Editing a helical minibinder against archaeal initiation factor 2 beta

The target was the beta subunit of archaeal translation initiation factor 2, part of the complex that brings initiator tRNA to the ribosome. The site spanned its N-terminal helical region and, near the C-terminus, cysteine-bearing loops and a short strand.

Target sequence: MKYEEMLKKGRDNLPNSVLNEDRFAIPKIRGHLQGNKTVLSNFLQIADTLGRNPDFMLKYILKELATPGEIKKPLVILGRKVGASKINEKVDSFAKKYVLCKICGKPETKLTKKNRIAFIKCNACGAKYSLN

Starting binder, 86 residues in three helices: SKYYKLFRKLDYLLRVFERVRNSKDLNLLRAALKVFKKRVKVLKKLIKSGESEKFIYEFLEIFKAFRKKTKKHIKKVEKEIKKKNQ

Structure prediction before any mutation:
Amino acid sequence: MKYEEMLKKGRDNLPNSVLNEDRFAIPKIRGHLQGNKTVLSNFLQIADTLGRNPDFMLKYILKELATPGEIKKPLVILGRKVGASKINEKVDSFAKKYVLCKICGKPETKLTKKNRIAFIKCNACGAKYSLN
Amino acid sequence: SKYYKLFRKLDYLLRVFERVRNSKDLNLLRAALKVFKKRVKVLKKLIKSGESEKFIYEFLEIFKAFRKKTKKHIKKVEKEIKKKNQ
Repeated sequence: MKYEEMLKKGRDNLPNSVLNEDRFAIPKIRGHLQGNKTVLSNFLQIADTLGRNPDFMLKYILKELATPGEIKKPLVILGRKVGASKINEKVDSFAKKYVLCKICGKPETKLTKKNRIAFIKCNACGAKYSLN
Repeated sequence: SKYYKLFRKLDYLLRVFERVRNSKDLNLLRAALKVFKKRVKVLKKLIKSGESEKFIYEFLEIFKAFRKKTKKHIKKVEKEIKKKNQ
């Protein structure tokens, strides 16, 4: 049985209500410039939406933006001027790398560490795989 | 319907096969194979418990095929890696 035939047969057996997807949307970063710094007002909310430790997420974002920064609850302060679109780009990259299941694409995942190896466990499809 | 959660899972797994069928990443391929093996077991359990819906039998056949094709693809990718390492 050919690949396309198996997929068509599978989809034909699914109701339309299931074939309609819920789209996962990451909230856009909110913030303002203050002097030579960038103040983010909803970074912690975004980390919570992604189900990830905000310090872990911030470490990734700071490295990708090549800027220092810190959490000053409830805010995040970046050590230079950075536009929202560039920050959103790096949040999207973080989600692709650490949140979205590489197998099914769904965001219902957990990041766990065992014996110094990081794993993604997906509650949607049941996959578990190591991060490189 | 009482099958809504099952239908959602089956849809997700069709997408899994579509994503991994040409992958060269053995880690992802082995993860996908485990998912297909589990779904075969779950569908067989539903049949043994008395569920007789046509779609359950159809998806059992489909995921058996996905399991078989994924096993073959893993072997192919493993052979390709061995040739590169000669």

All structures and binding effects here are computed estimates that only experiments could confirm. Each mutant was compared with the reference, the best design up to that point. Initially this was the starting binder, which could not be placed reliably on the target.

E58D, in the binder's third helix, left predicted binding unchanged. The shorter side chain kept its negative charge, and the binder's position stayed uncertain.

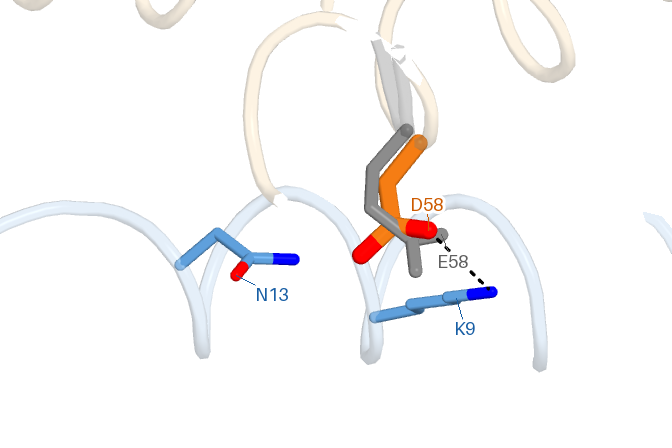
E58D near target Lys9 and Asn13, with the old side chain gray, the new one orange and target residues blue. The close-ups each come from a single predicted structure, whose polar contacts are dashed; only those that persist from model to model count as bonds in the text.

With E18M, in the first helix, computed binding went down. An acid became hydrophobic, but neither version had a dependable pose to explain the decline.

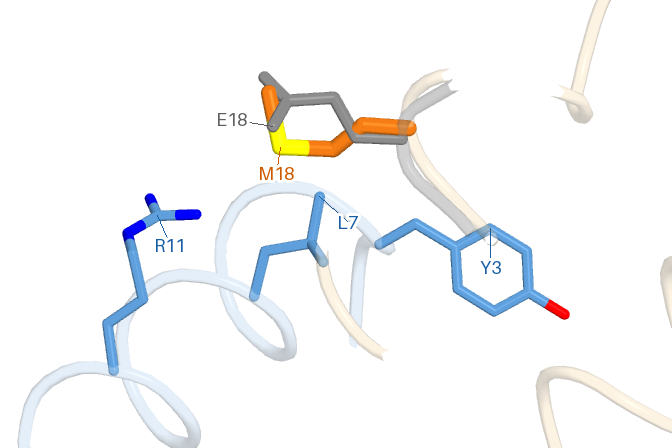
E18M near target Tyr3, Leu7 and Arg11.

K9R and L28V, in the first and second helices, together scored about level with the reference. Both were conservative, neither settled the pose, and they were dropped.

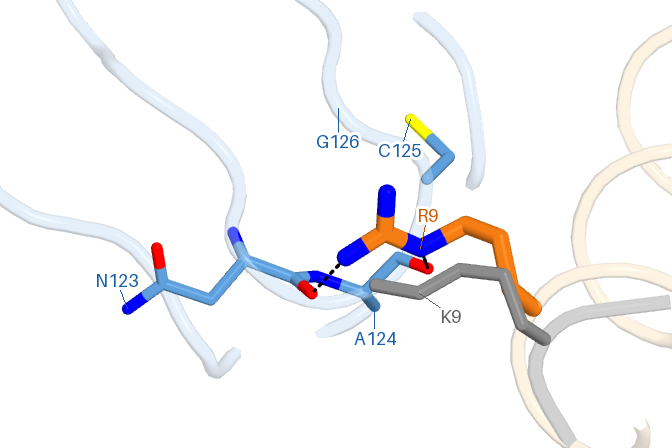
K9R near target Asn123, Ala124, Cys125 and Gly126.

The predicted effect of F7S was negative. A large ring on the first helix gave way to a small polar group, though with the placement still unresolved, no lost contact could be identified.

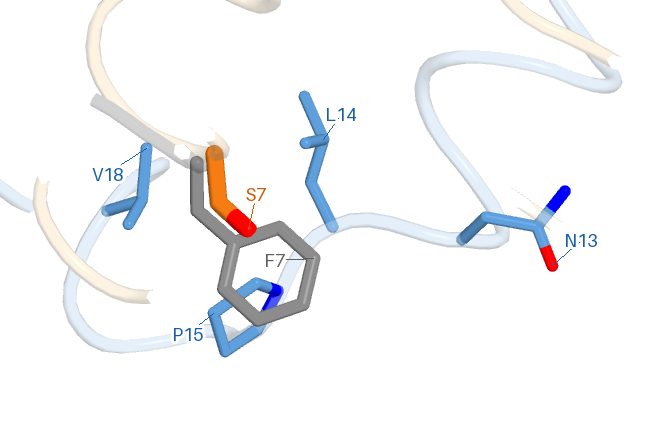
F7S near target Asn13, Leu14, Pro15 and Val18.

D11L improved the modelled interface and became the reference. The binder now took a defined pose, with its first-helix Leu11 resting against target Leu14, Val18 and Leu19. Burying aspartate among such hydrophobic residues is costly, so leucine probably replaced a liability with an anchor.

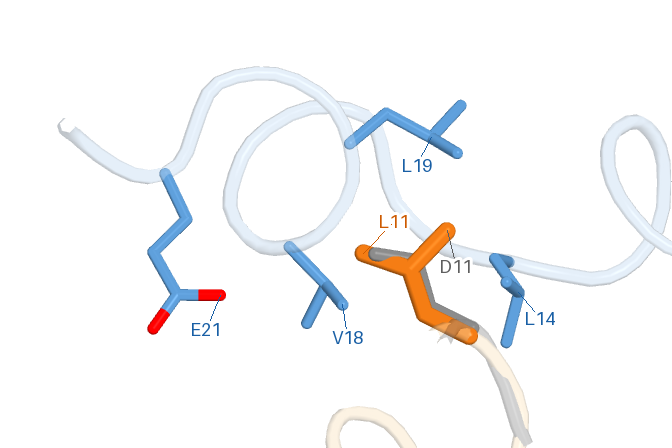
D11L near target Leu14, Val18, Leu19 and Glu21.

E18Y combined with R21V sharply reduced predicted binding. On the first helix, binder Glu18 had lain against target Leu7 and formed a salt bridge with Arg11, while binder Arg21 had touched target Tyr3 and paired with Glu4. The mutant had no reliable pose. Losing complementary charges was a plausible cause, though neither edit could be blamed individually.

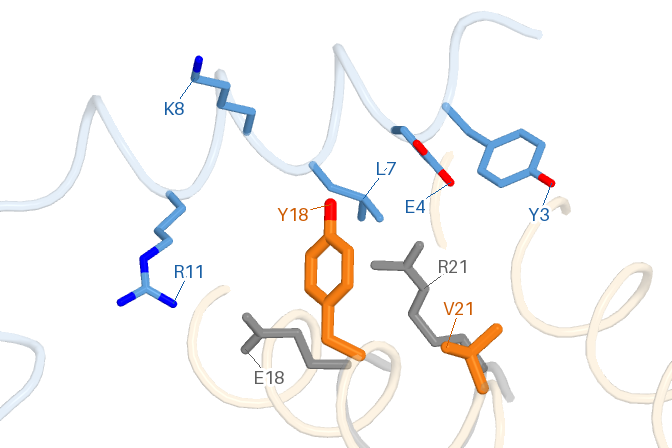
E18Y and R21V near target Tyr3, Glu4, Leu7, Lys8 and Arg11.

V35F scored below the reference. Valine on the second helix had sat against target Ala127, and with phenylalanine the pose became uncertain. The ring may have been too bulky so close to the target's strand.

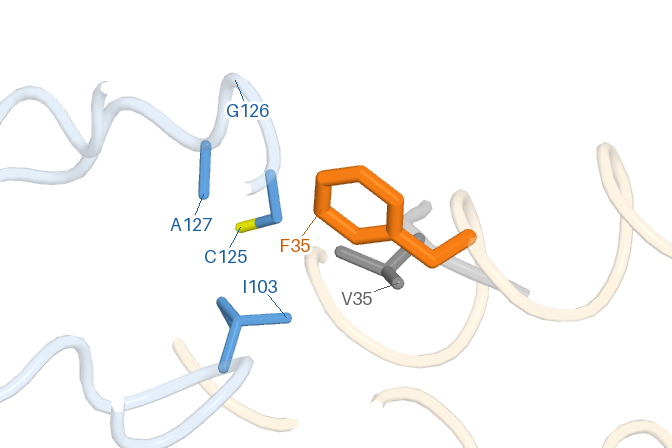
V35F near target Ile103, Cys125, Gly126 and Ala127.

Computed binding went up substantially with V16A, which was carried forward. This first-helix residue kept touching target Ile103 and Cys104 but gave up Cys125. Elsewhere, binder Val20 reached target Ile103, binder Asn27 hydrogen-bonded to target Ser130, and binder Leu28 moved from target Ile103 to Tyr129. Binder Arg15 also drew away from the like charge of target Lys106. The smaller side chain apparently let the helices seat better against the loop and strand.

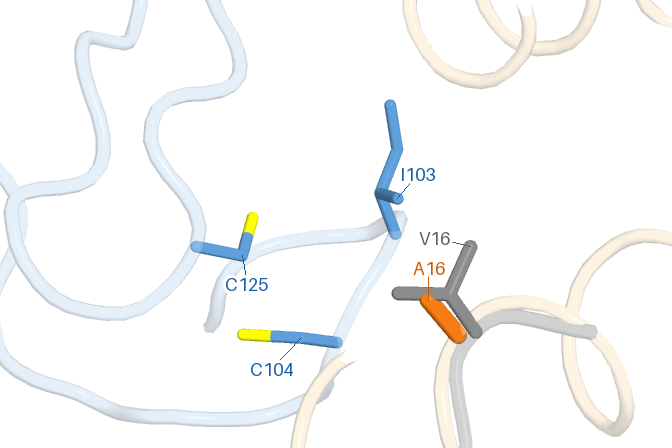
V16A near target Ile103, Cys104 and Cys125.

F7Q and R39V had a positive predicted effect, and both entered the reference. Glutamine lay against target Leu14, Pro15 and Val18, just as phenylalanine had, while position 39 on the second helix made no lasting contact in either form. Binder Arg15 gained a salt bridge to target Glu21, and binder Lys9 lost its hold on target Ala124. These changes did not reveal which edit mattered.

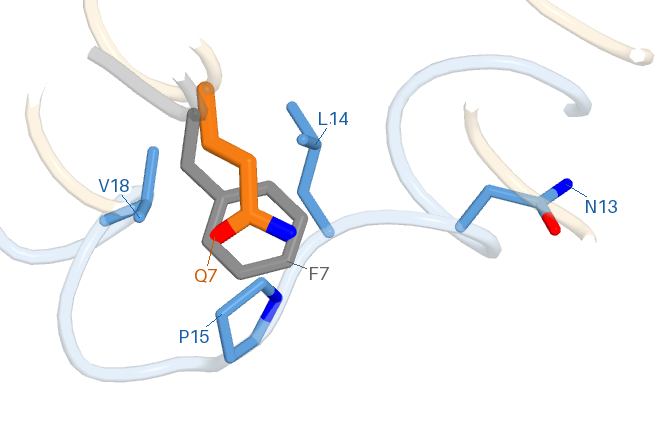
F7Q near target Asn13, Leu14, Pro15 and Val18.

With Q7Y and E18W, the modelled interface deteriorated badly. Tyrosine lost the glutamine's contacts with target Leu14, Pro15 and Val18, and tryptophan leaned on target Arg11, whereas the glutamate had been touching Tyr3. The pose shifted, and binder Leu11 left target Leu19. The large rings may jointly have displaced the first helix.

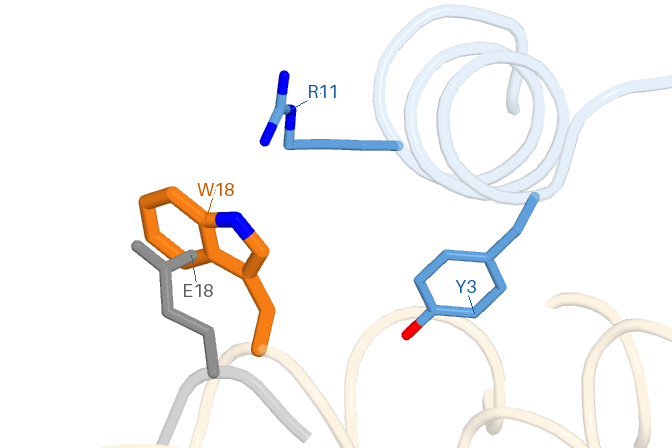
E18W near target Tyr3 and Arg11.

K9R with F66Q scored far below the reference. Lysine had touched target Cys125, and arginine instead hydrogen-bonded to the backbone of Ala124. On the third helix, phenylalanine had covered target Tyr3 and Met6, but glutamine kept only Tyr3. The binder moved, and its Gln7 lost its usual partners. Reduced hydrophobic cover was a reasonable suspect, although F66Q was not tested alone.

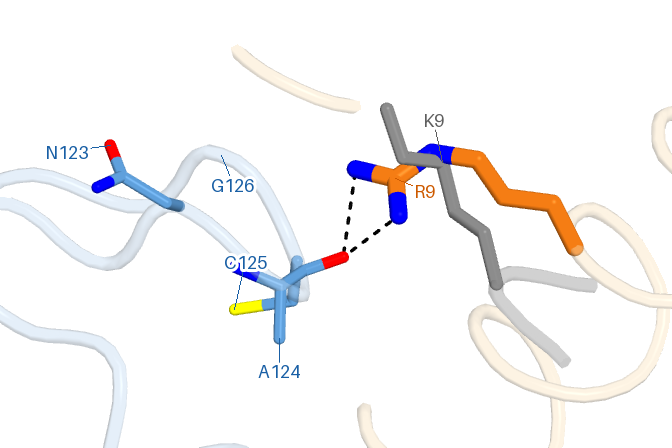
K9R near target Asn123, Ala124, Cys125 and Gly126.

Predicted binding was essentially unchanged by V35T, so valine stayed. Where valine had rested on target Ala127, threonine only grazed Cys125, Gly126 and Ala127. The two are similar in shape, so, given the phenylalanine result, size seemed to matter more here than polarity.

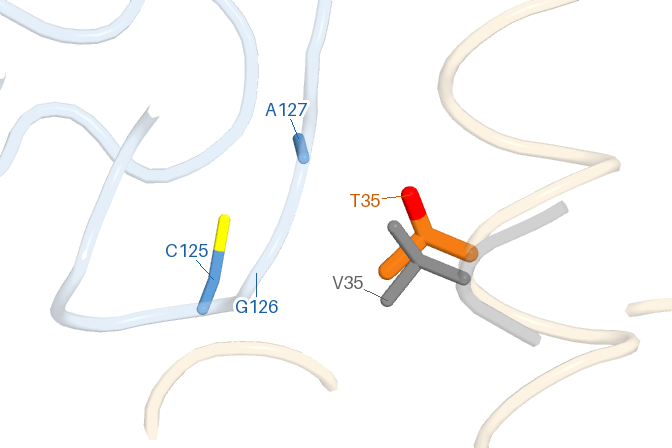
V35T near target Cys125, Gly126 and Ala127.

F59Q made little difference to computed binding and was not kept. On the third helix, phenylalanine's packing against target Gly10 and Leu14 was exchanged for a hydrogen bond to the Gly10 backbone. Other contacts came and went, and the gains and losses perhaps balanced.

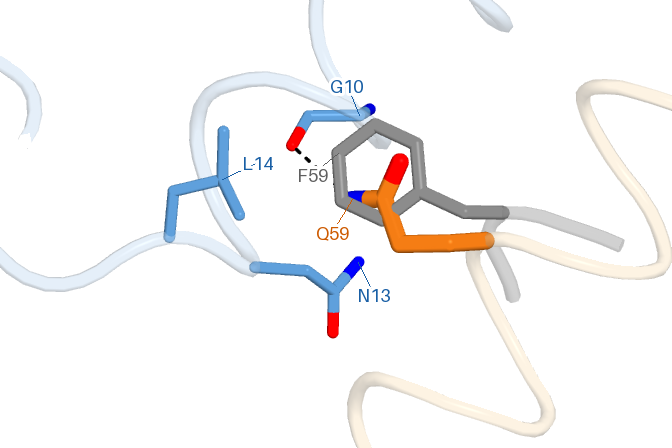
F59Q near target Gly10, Asn13 and Leu14.

For L14M, in the first helix, the predicted effect was negative. Methionine kept leucine's contacts with target Leu7 and Gly10, and its backbone added a hydrogen bond to target Tyr3. The contacts did not explain the decline, though a more flexible side chain can cost more to hold in place.

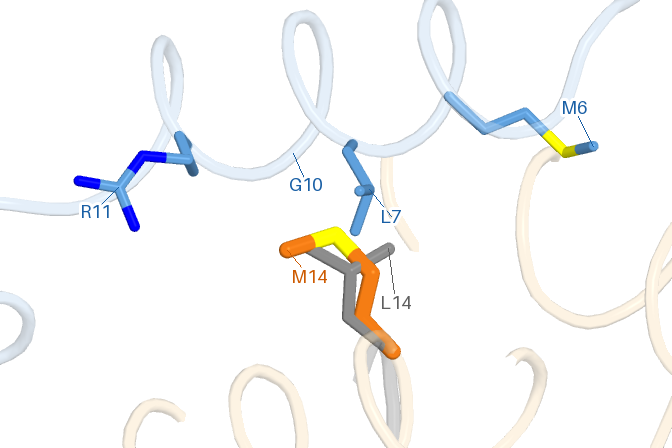
L14M near target Met6, Leu7, Gly10 and Arg11.

R8L and F59H together left predicted binding about the same, and the reference stood. On the first helix, leucine still touched target Val18 and Glu21, but shed both arginine's salt bridge to Glu21 and its unfavorable closeness to Lys106. Histidine kept phenylalanine's contacts with target Gly10 and Leu14, adding Asn13 and a hydrogen bond to the Gly10 backbone. Losing an attraction along with a repulsion may have evened out.

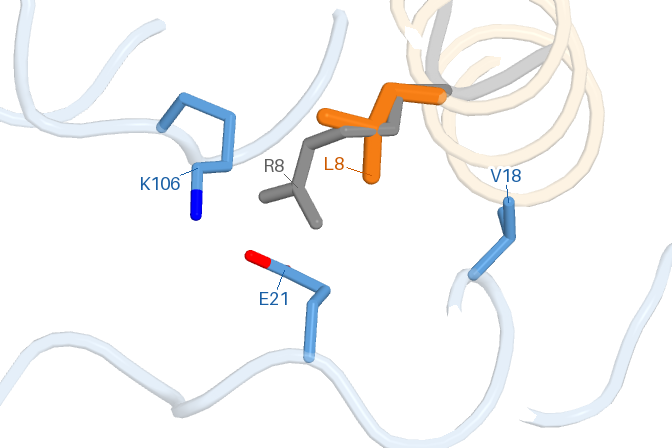
R8L near target Val18, Glu21 and Lys106.

A16R drove computed binding steeply down. Arginine touched target Ile103 and Cys104 as alanine had, but its neighbors rearranged: binder Tyr12 lost target Ala124, and binder Arg19 lost target Cys104. Since alanine had also outscored valine, this spot appeared to have room for very little side chain.

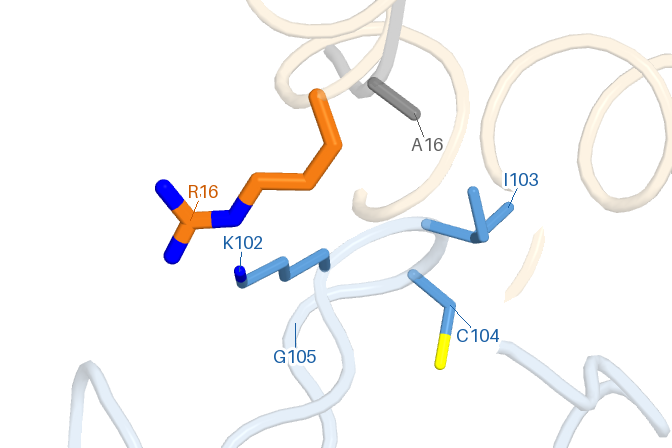
A16R near target Lys102, Ile103, Cys104 and Gly105.

The modelled interface deteriorated markedly with K9F and Y12F, both in the first helix. Phe9 still touched target Cys125, while Phe12 kept target Lys106 but lost Ala124, and binder Val20 parted from target Ile103. The pair removed a charge and a hydroxyl, but these modest contact changes hardly accounted for so large a drop.

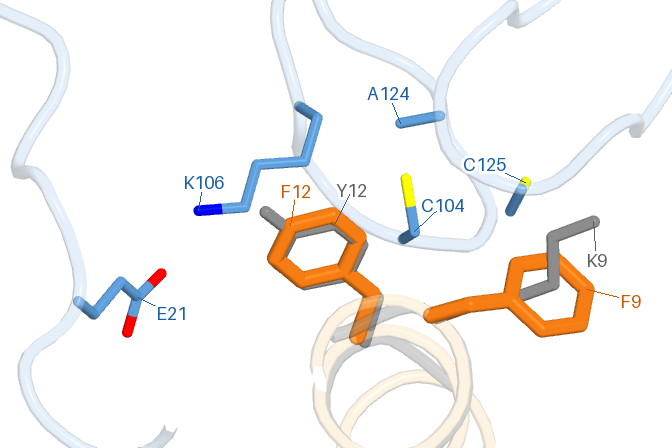
Y12F and K9F near target Glu21, Cys104, Lys106, Ala124 and Cys125.

Q7I greatly reduced predicted binding. Isoleucine retained target Leu14 but lost Pro15 and Val18, and the salt bridge from binder Arg15 to target Glu21 disappeared. Both glutamine and phenylalanine had spanned this patch, so a shorter side chain branched near the backbone may have had the wrong shape.

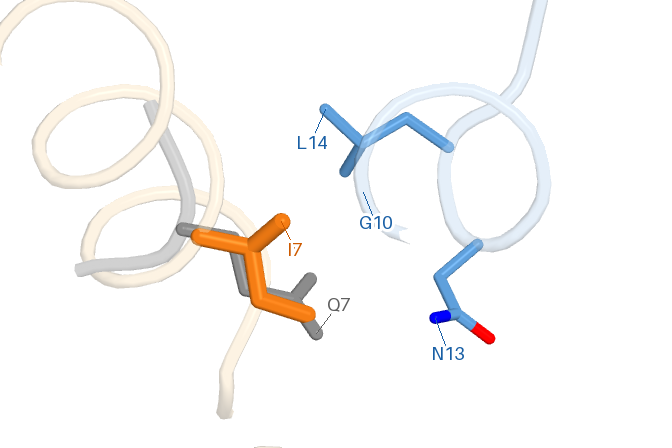
Q7I near target Gly10, Asn13 and Leu14, with the old binder laid onto the new pose.

K69F and K83A, both in the third helix, scored above the reference and were kept. Lysine at 69 had touched target Met6, whereas phenylalanine met Tyr3. Position 83 had no persistent contact before or after. Binder Tyr12 gained target Glu21, binder Leu14 reached target Arg11, and binder Glu18 moved from target Tyr3 to Leu7. Aromatic packing on Tyr3 plausibly helped, but the two edits were never separated.

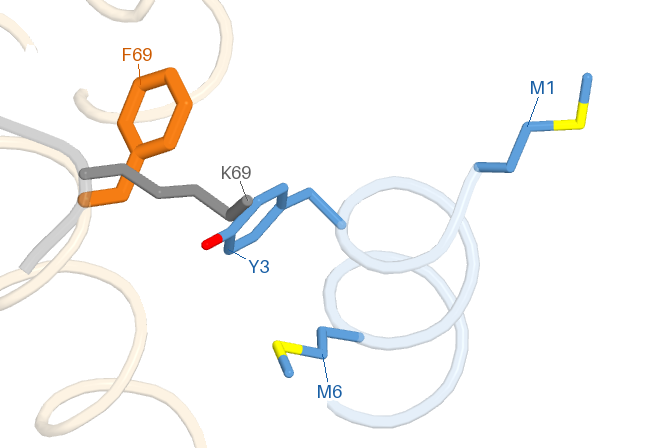
K69F near target Met1, Tyr3 and Met6.

That mutant was the best design overall. Carrying F7Q, D11L, V16A, R39V, K69F and K83A, it scored far above the start and had a confidently modelled interface.

Final binder: SKYYKLQRKLLYLLRAFERVRNSKDLNLLRAALKVFKKVVKVLKKLIKSGESEKFIYEFLEIFKAFRKFTKKHIKKVEKEIKAKNQ

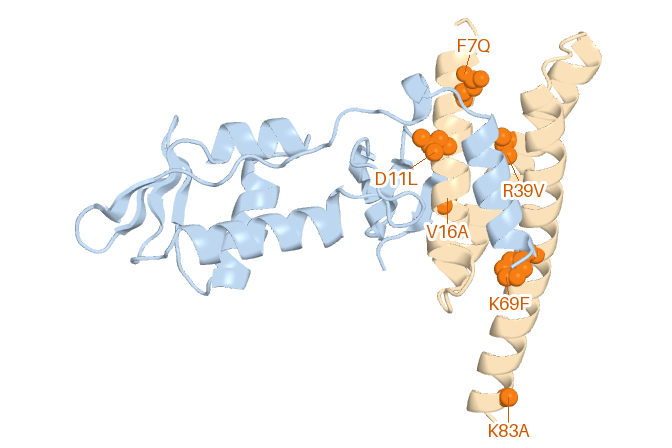
The final complex, with the target pale blue, the binder pale orange and side chains that differ from the start as orange spheres.

Against this target, the predictions favored a first helix bridging the N-terminal region and the cysteine loops. The clearest preferences were for hydrophobic leucine at binder position 11, facing target Leu14, Val18 and Leu19, and small alanine at 16, facing target Ile103 and Cys104. Binder position 7 did well with glutamine lying across target Leu14, Pro15 and Val18, position 14 preferred leucine to methionine, and position 35 suited a compact valine or threonine.

The best model also paired binder Glu18 with target Arg11, binder Arg21 with target Glu4, and binder Arg8 and Arg15 with target Glu21, which hydrogen-bonded to binder Tyr12 as well. Binder Phe66 and Phe69 covered the area around target Tyr3. Support for these was less direct, since they were edited only in pairs, before a pose existed, or not at all. Binder position 59 tolerated polar replacements. The predictions argued against aspartate at 11, bulk at 16 or 35, isoleucine at 7, and stripping the charges from 18 and 21 together.